User: The target is a DUF2635 domain-containing protein from Pseudomonadota.

Target sequence: MYVKAAPGMKIRDPDLKDLLPDEGRDVPSSDYWHRRLRDGDVVEAEPPAAPVPKAEKAIKPDAPVTPR

Starting binder: SMVIEIEVDPELLKTEEDKYKVAERVREELAKRGFHDVDIDVVKDEIIGSKAYKPNRPFPIEIEADPETGIVTVRVFN

Predicted complex (target, then binder):
């Protein structure tokens, strides 16, 4: 499941031994993470869009991407 | 942010059962500073802190335990 920290929270990831990044992370459905969800320390989120360039950004009528 | 250093017997950081005792010590030290309902777990043989309340606002916390020195560092993010 994909989660990210609620505003102002710093959530430790016990598997990776670091802090959950601001954009969130895909984490196992463990008792630890379910408690984080239940207490409101994290929220379920959509993973960020793939880093693949999207034509949507280039097709927005008000946002020119390249001058050519 | 606030940093609290707690010195414990390094032997208490070697077993999971003793790590629960260290977690209780951390709760006591945070209680002296007005924090309550401290969320600490032992997860995969590691002491993990999530938050502590003062009085009705949660403050994120981070716990680092050094089994070589017996120093447990508690960082409170405010």
């Amino acid at each position: 499941m994909y989660v990210k920290a609620a505003p102002g929270m710093k959530i430790r990831d016990p598997d990776l031994k670091d802090l959950l990044p601001d954009e969130g992370r895909d984490v196992p459905s463990s008792d630890y993470w379910h408690r984080r969800l239940r207490d409101g320390d994290v929220v379920e989120a959509e993973p960020p869009a793939a880093p693949v360039p999207k034509a949507e950004k280039a097709i927005k009528p008000d946002a020119p991407v390249t001058p050519r | 942010s606030m940093v609290i250093e707690i010195e414990v017997d390094p032997e208490l950081l070697k077993t999971e059962e003793d790590k629960y005792k260290v977690a209780e010590r951390v709760r006591e030290e945070l209680a002296k500073r007005g924090f309550h309902d401290v969320d600490i777990d032992v997860v995969k043989d590691e002491i993990i802190g999530s938050k502590a309340y003062k009085p009705n606002r949660p403050f994120p916390i981070e716990i680092e335990a050094d089994p070589e020195t017996g120093i447990v560092t508690v960082r409170v993010f405010n």

Expert: All structures and outcomes here are computed predictions, and real binding may differ.

User: Is swapping the binder's isoleucine 48 to leucine and phenylalanine 77 to arginine likely to harm binding?

Expert: Yes, it is likely harmful. These swaps reshape a hydrophobic side chain on strand 3 and replace a ring with a charge on strand 5. Neither this design nor the starting baseline has a reliable placement on the target, so contacts cannot say why.

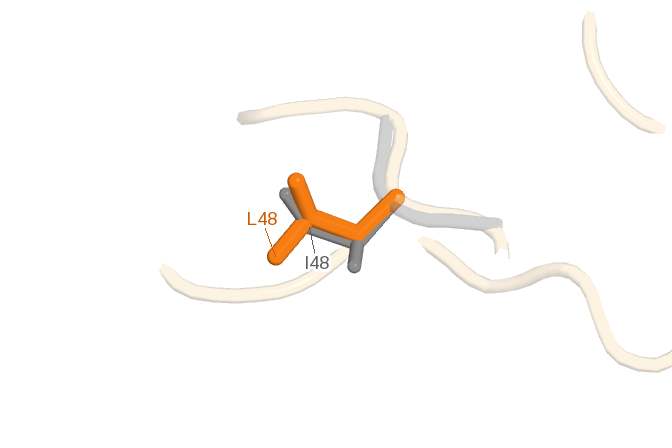
Isoleucine 48 to leucine, old side chain gray and new orange, with no target residue (blue elsewhere) close enough to draw. Each close-up shows one of several predicted models, with close polar atoms joined by dashes; the text counts only contacts that most of the models share.

User: Do aspartate 18 to alanine and lysine 54 to proline make a weaker binder?

Expert: Yes, it is predicted to be weaker. Helix 2 and strand 3 each lose a charge, and proline may distort the strand, but the binding geometry is unresolved.

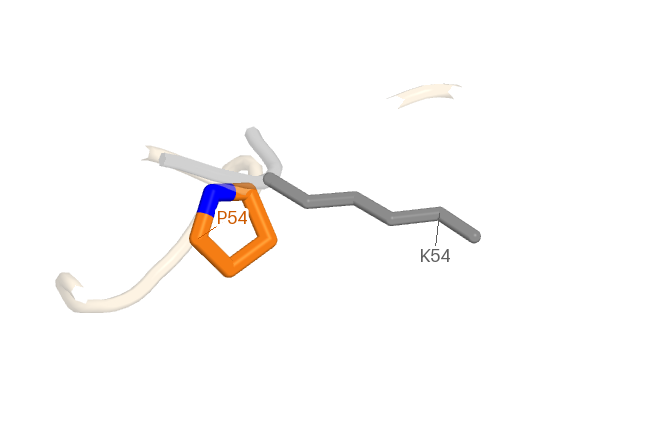
Lysine 54 to proline, with no target residue nearby.

User: How does glutamate 46 to aspartate with isoleucine 48 to leucine fare against the baseline?

Expert: It fares worse in the prediction. Both strand 3 swaps keep their chemistry and change shape, with no dependable contacts to explain the loss.

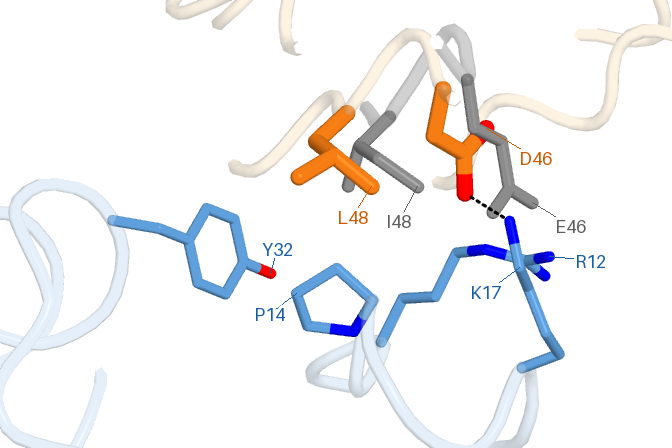
Glutamate 46 to aspartate and isoleucine 48 to leucine, with target Arg12, Pro14, Lys17 and Tyr32.

User: Do aspartate 41 to asparagine and isoleucine 48 to tyrosine leave the target bound more firmly?

Expert: No, less firmly, as modelled. Strand 2 loses a charge and strand 3 gains a bulky ring, but where they meet the target is uncertain.

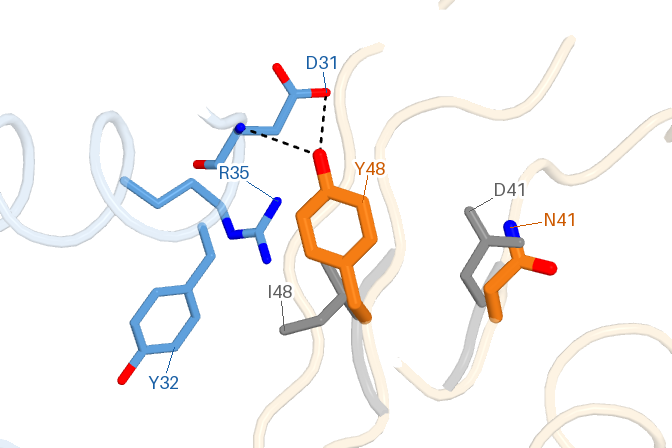
Aspartate 41 to asparagine and isoleucine 48 to tyrosine, with target Asp31, Tyr32 and Arg35.

User: Sort aspartate 41 to glutamate with lysine 51 to arginine: stronger, weaker or unchanged.

Expert: Weaker, by prediction. Both strand positions keep their charge and gain reach, yet no trustworthy interface emerges to interpret.

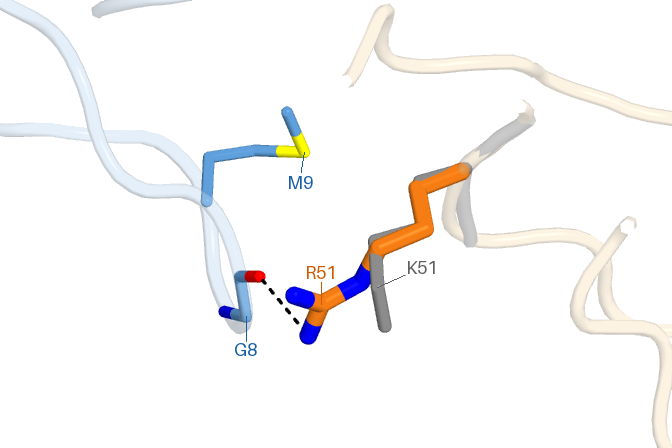
Lysine 51 to arginine, with target Gly8 and Met9.

User: Are lysine 44 to tyrosine and phenylalanine 77 to proline likely to hurt?

Expert: Yes, they are expected to. A binder loop loses a positive charge, and proline may disrupt strand 5, though the contacts remain unknown.

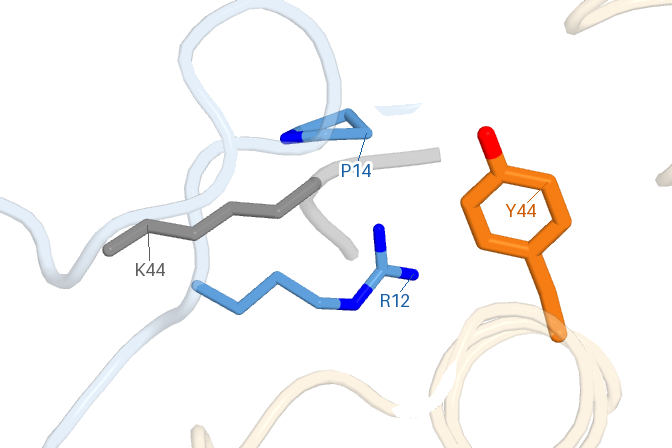
Lysine 44 to tyrosine, with target Arg12 and Pro14.

User: Do lysine 51 to tyrosine and phenylalanine 77 to aspartate weaken the binder?

Expert: Yes, computed binding is weaker. The binder's strands become more negative, but its placement is too doubtful to supply a reason.

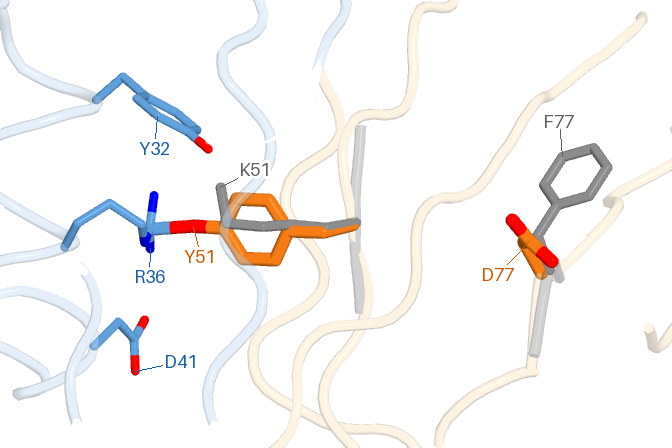
Lysine 51 to tyrosine and phenylalanine 77 to aspartate, with target Tyr32, Arg36 and Asp41.

User: Briefly, how does valine 43 to tryptophan with lysine 44 to histidine fare?

Expert: It is predicted to fare worse. Rings enter strand 2 and the following loop, again without a clear binding arrangement. The starting binder remains the baseline.

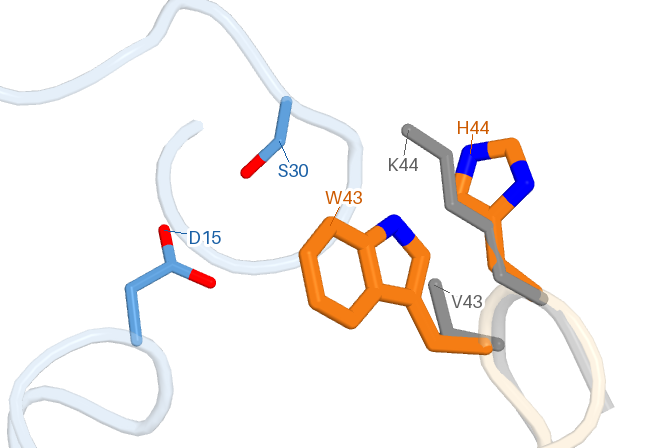
Valine 43 to tryptophan and lysine 44 to histidine, with target Asp15 and Ser30.

User: Is the target held more firmly with aspartate 41 to glutamate and glutamate 62 to aspartate?

Expert: Yes, more firmly in the model, and this design becomes the baseline. The binder now has a defined placement: its Glu41 on strand 2 forms salt bridges with target Arg35 and Arg36, and its Asp62 on strand 4 pairs with target Arg12. The acids' new lengths may suit these arginines, but neither swap earns the credit alone.

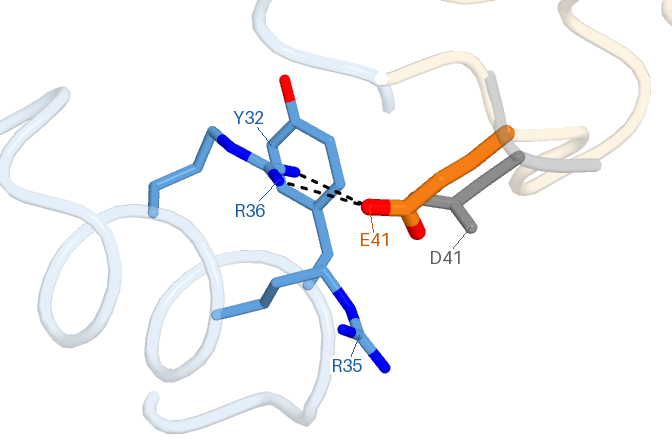
Aspartate 41 to glutamate, with target Tyr32, Arg35 and Arg36.

User: Classify valine 43 to isoleucine with aspartate 62 to glutamate: stronger, weaker or unchanged.

Expert: Much weaker, as predicted. In the baseline, binder Val43 rests against target Pro14 and Tyr32, while binder Asp62 pairs with target Arg12. With both enlarged, the placement becomes unreliable. Crowding or a misaligned salt bridge could be responsible.

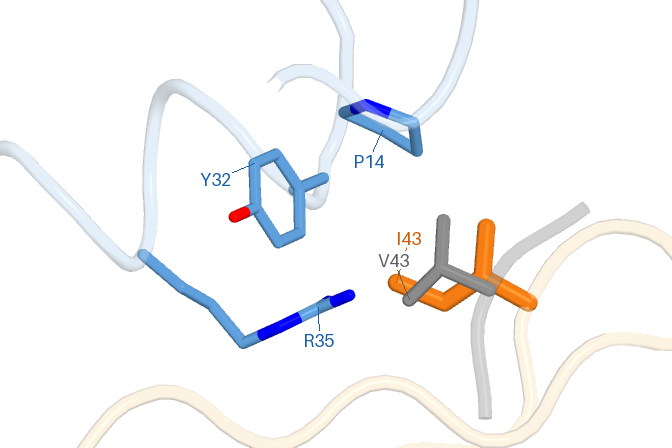
Valine 43 to isoleucine, with target Pro14, Tyr32 and Arg35.

User: Is isoleucine 48 to leucine alone likely to be harmful?

Expert: Yes, likely very harmful. Binder Ile48 nestles against target Arg12, Pro14 and Tyr32, whereas leucine leaves no convincing interface. The two are the same size, so shape probably matters: isoleucine branches next to the backbone, which favors strands and may fit this patch better.

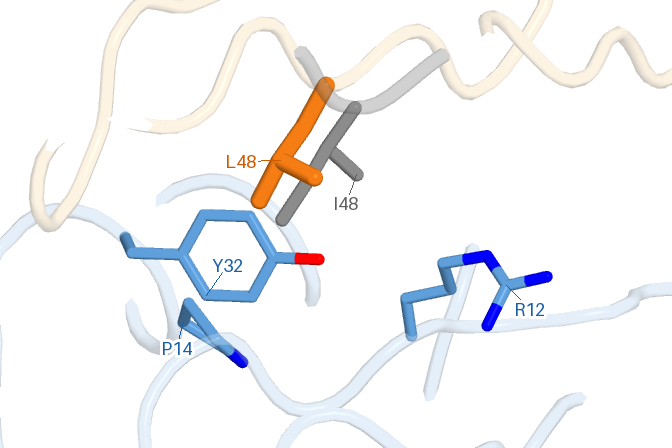
Isoleucine 48 to leucine, with target Arg12, Pro14 and Tyr32.

User: Do serine 1 to glycine and lysine 44 to glycine give a weaker binder?

Expert: Yes, weaker binding is expected. Binder position 1 has no lasting target contact either way. The loop's Lys44 touches target Pro14, forms a salt bridge with Asp15 and makes a backbone hydrogen bond to Lys17, all lost with glycine. That probably matters more, though the swaps come together. Elsewhere, binder Glu41 gains packing against target Arg35, but salt bridges vanish from binder Asp39 to target Arg36 and from binder Lys51 to target Asp39.

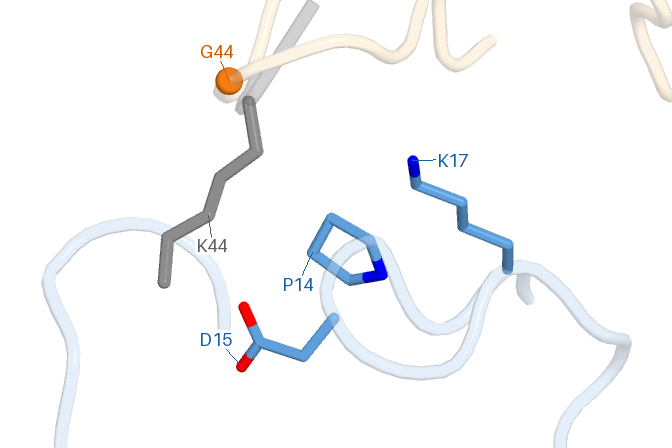
Lysine 44 to glycine, with target Pro14, Asp15 and Lys17.

User: How does lysine 51 to valine with proline 60 to tyrosine compare with the baseline?

Expert: It fares far worse in the model. Baseline Lys51 pairs with target Asp39 and Asp41, despite the target's Arg36 nearby, and Pro60 on strand 4 lies against target Gly8 and Met9. The new design has no settled placement, perhaps through lost charge pairing, added bulk or both.

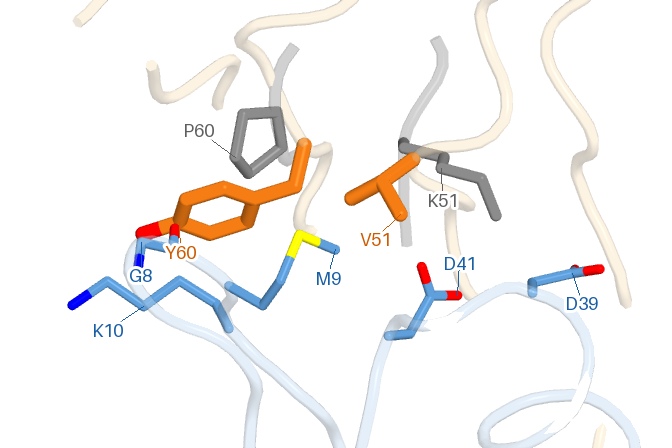
Lysine 51 to valine and proline 60 to tyrosine, overlaid on the baseline, with target Gly8, Met9, Lys10, Asp39 and Asp41.

User: Do glutamate 46 to glutamine and phenylalanine 77 to tyrosine give a firmer hold?

Expert: Yes, a far firmer one is predicted, and both swaps join the baseline. On strand 3, Gln46 gives up glutamate's salt bridge with target Lys17 but stays against it, and now touches target Pro14 and hydrogen-bonds to its backbone. An amide can donate that bond, which a charged carboxylate cannot. Binder Tyr77 lies against target Lys10 as phenylalanine does, while binder Lys44 loses its backbone bond to target Lys17. The new hydrogen bond is a plausible cause, but neither swap is isolated.

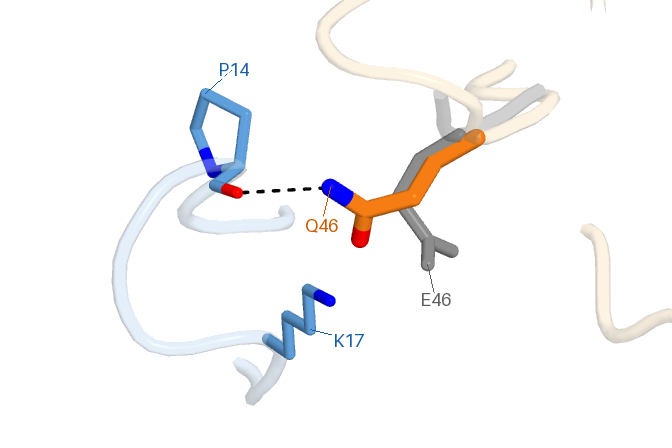
Glutamate 46 to glutamine, with target Pro14 and Lys17.

User: Which bin fits serine 50 to threonine: stronger, weaker or unchanged?

Expert: Stronger, by prediction, so the swap is kept. On strand 3, Ser50 only grazes target Met9, Arg36 and Asp41, whereas Thr50 sits against that aspartate. The added methyl group probably improves the fit and may steady the strand.

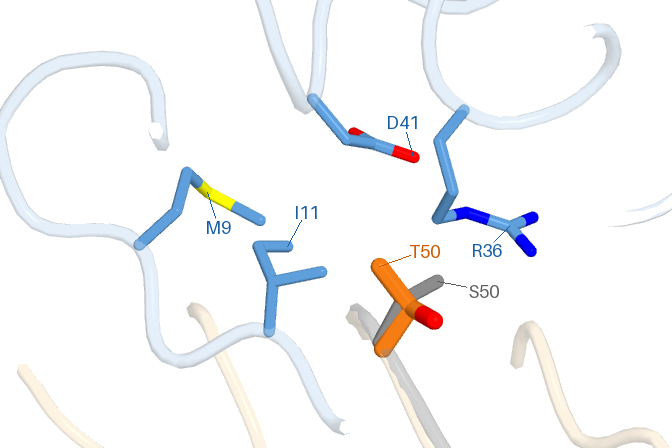
Serine 50 to threonine, with target Met9, Ile11, Arg36 and Asp41.

User: Are glutamate 41 to tyrosine and tyrosine 77 to proline likely to harm binding?

Expert: Yes, likely severely. They remove the acid that pairs with target Arg35 and Arg36 and the ring against target Lys10, and the placement becomes uncertain. Either loss, or proline disturbing strand 5, could explain it.

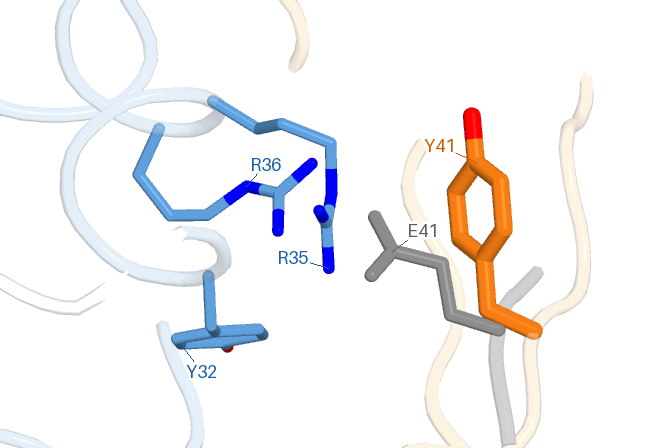
Glutamate 41 to tyrosine, overlaid on the baseline, with target Tyr32, Arg35 and Arg36.

User: Which design ranks best overall?

Expert: The one carrying aspartate 41 to glutamate, glutamate 46 to glutamine, serine 50 to threonine, glutamate 62 to aspartate and phenylalanine 77 to tyrosine. It is predicted to bind far better than the start, with a confidently modelled interface.

Its sequence: SMVIEIEVDPELLKTEEDKYKVAERVREELAKRGFHDVDIEVVKDQIIGTKAYKPNRPFPIDIEADPETGIVTVRVYN

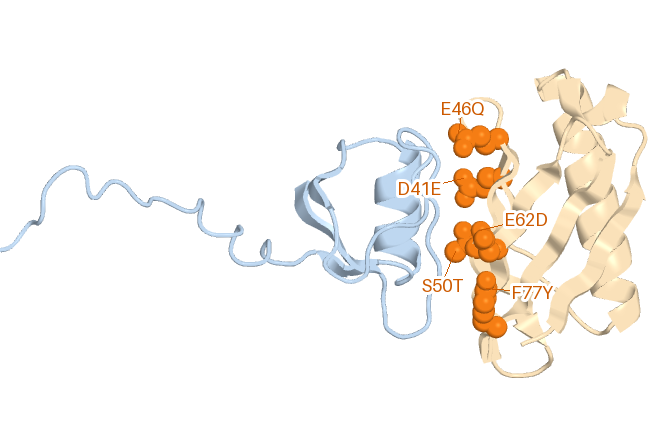
The whole complex, target pale blue and binder pale orange, with side chains that differ from the start as orange spheres.

User: What does this target want from a binder?

Expert: The predictions favor strands that offer acids to the target's arginines: binder Glu41 for Arg35 and Arg36, binder Asp39 for Arg36, and binder Asp62 and Glu64 for Arg12. In return, binder Lys44 and Lys51 meet target Asp15 and Asp41, respectively.

For packing, they favor compact, branched Val43 and Ile48 against target Pro14 and Tyr32. Around these, the binder places the Gln46 amide at the backbone of target Pro14, Thr50 against target Asp41, Pro60 against target Met9 and the Tyr77 ring against target Lys10.

The clearest thing to avoid is leucine at binder position 48. On the less certain evidence of paired swaps, the predictions also disfavor removing the binder's charges at 41, 44 or 51, enlarging its side chains at 43, 60 or 62, and replacing its aromatic ring at 77 with proline or a charged residue.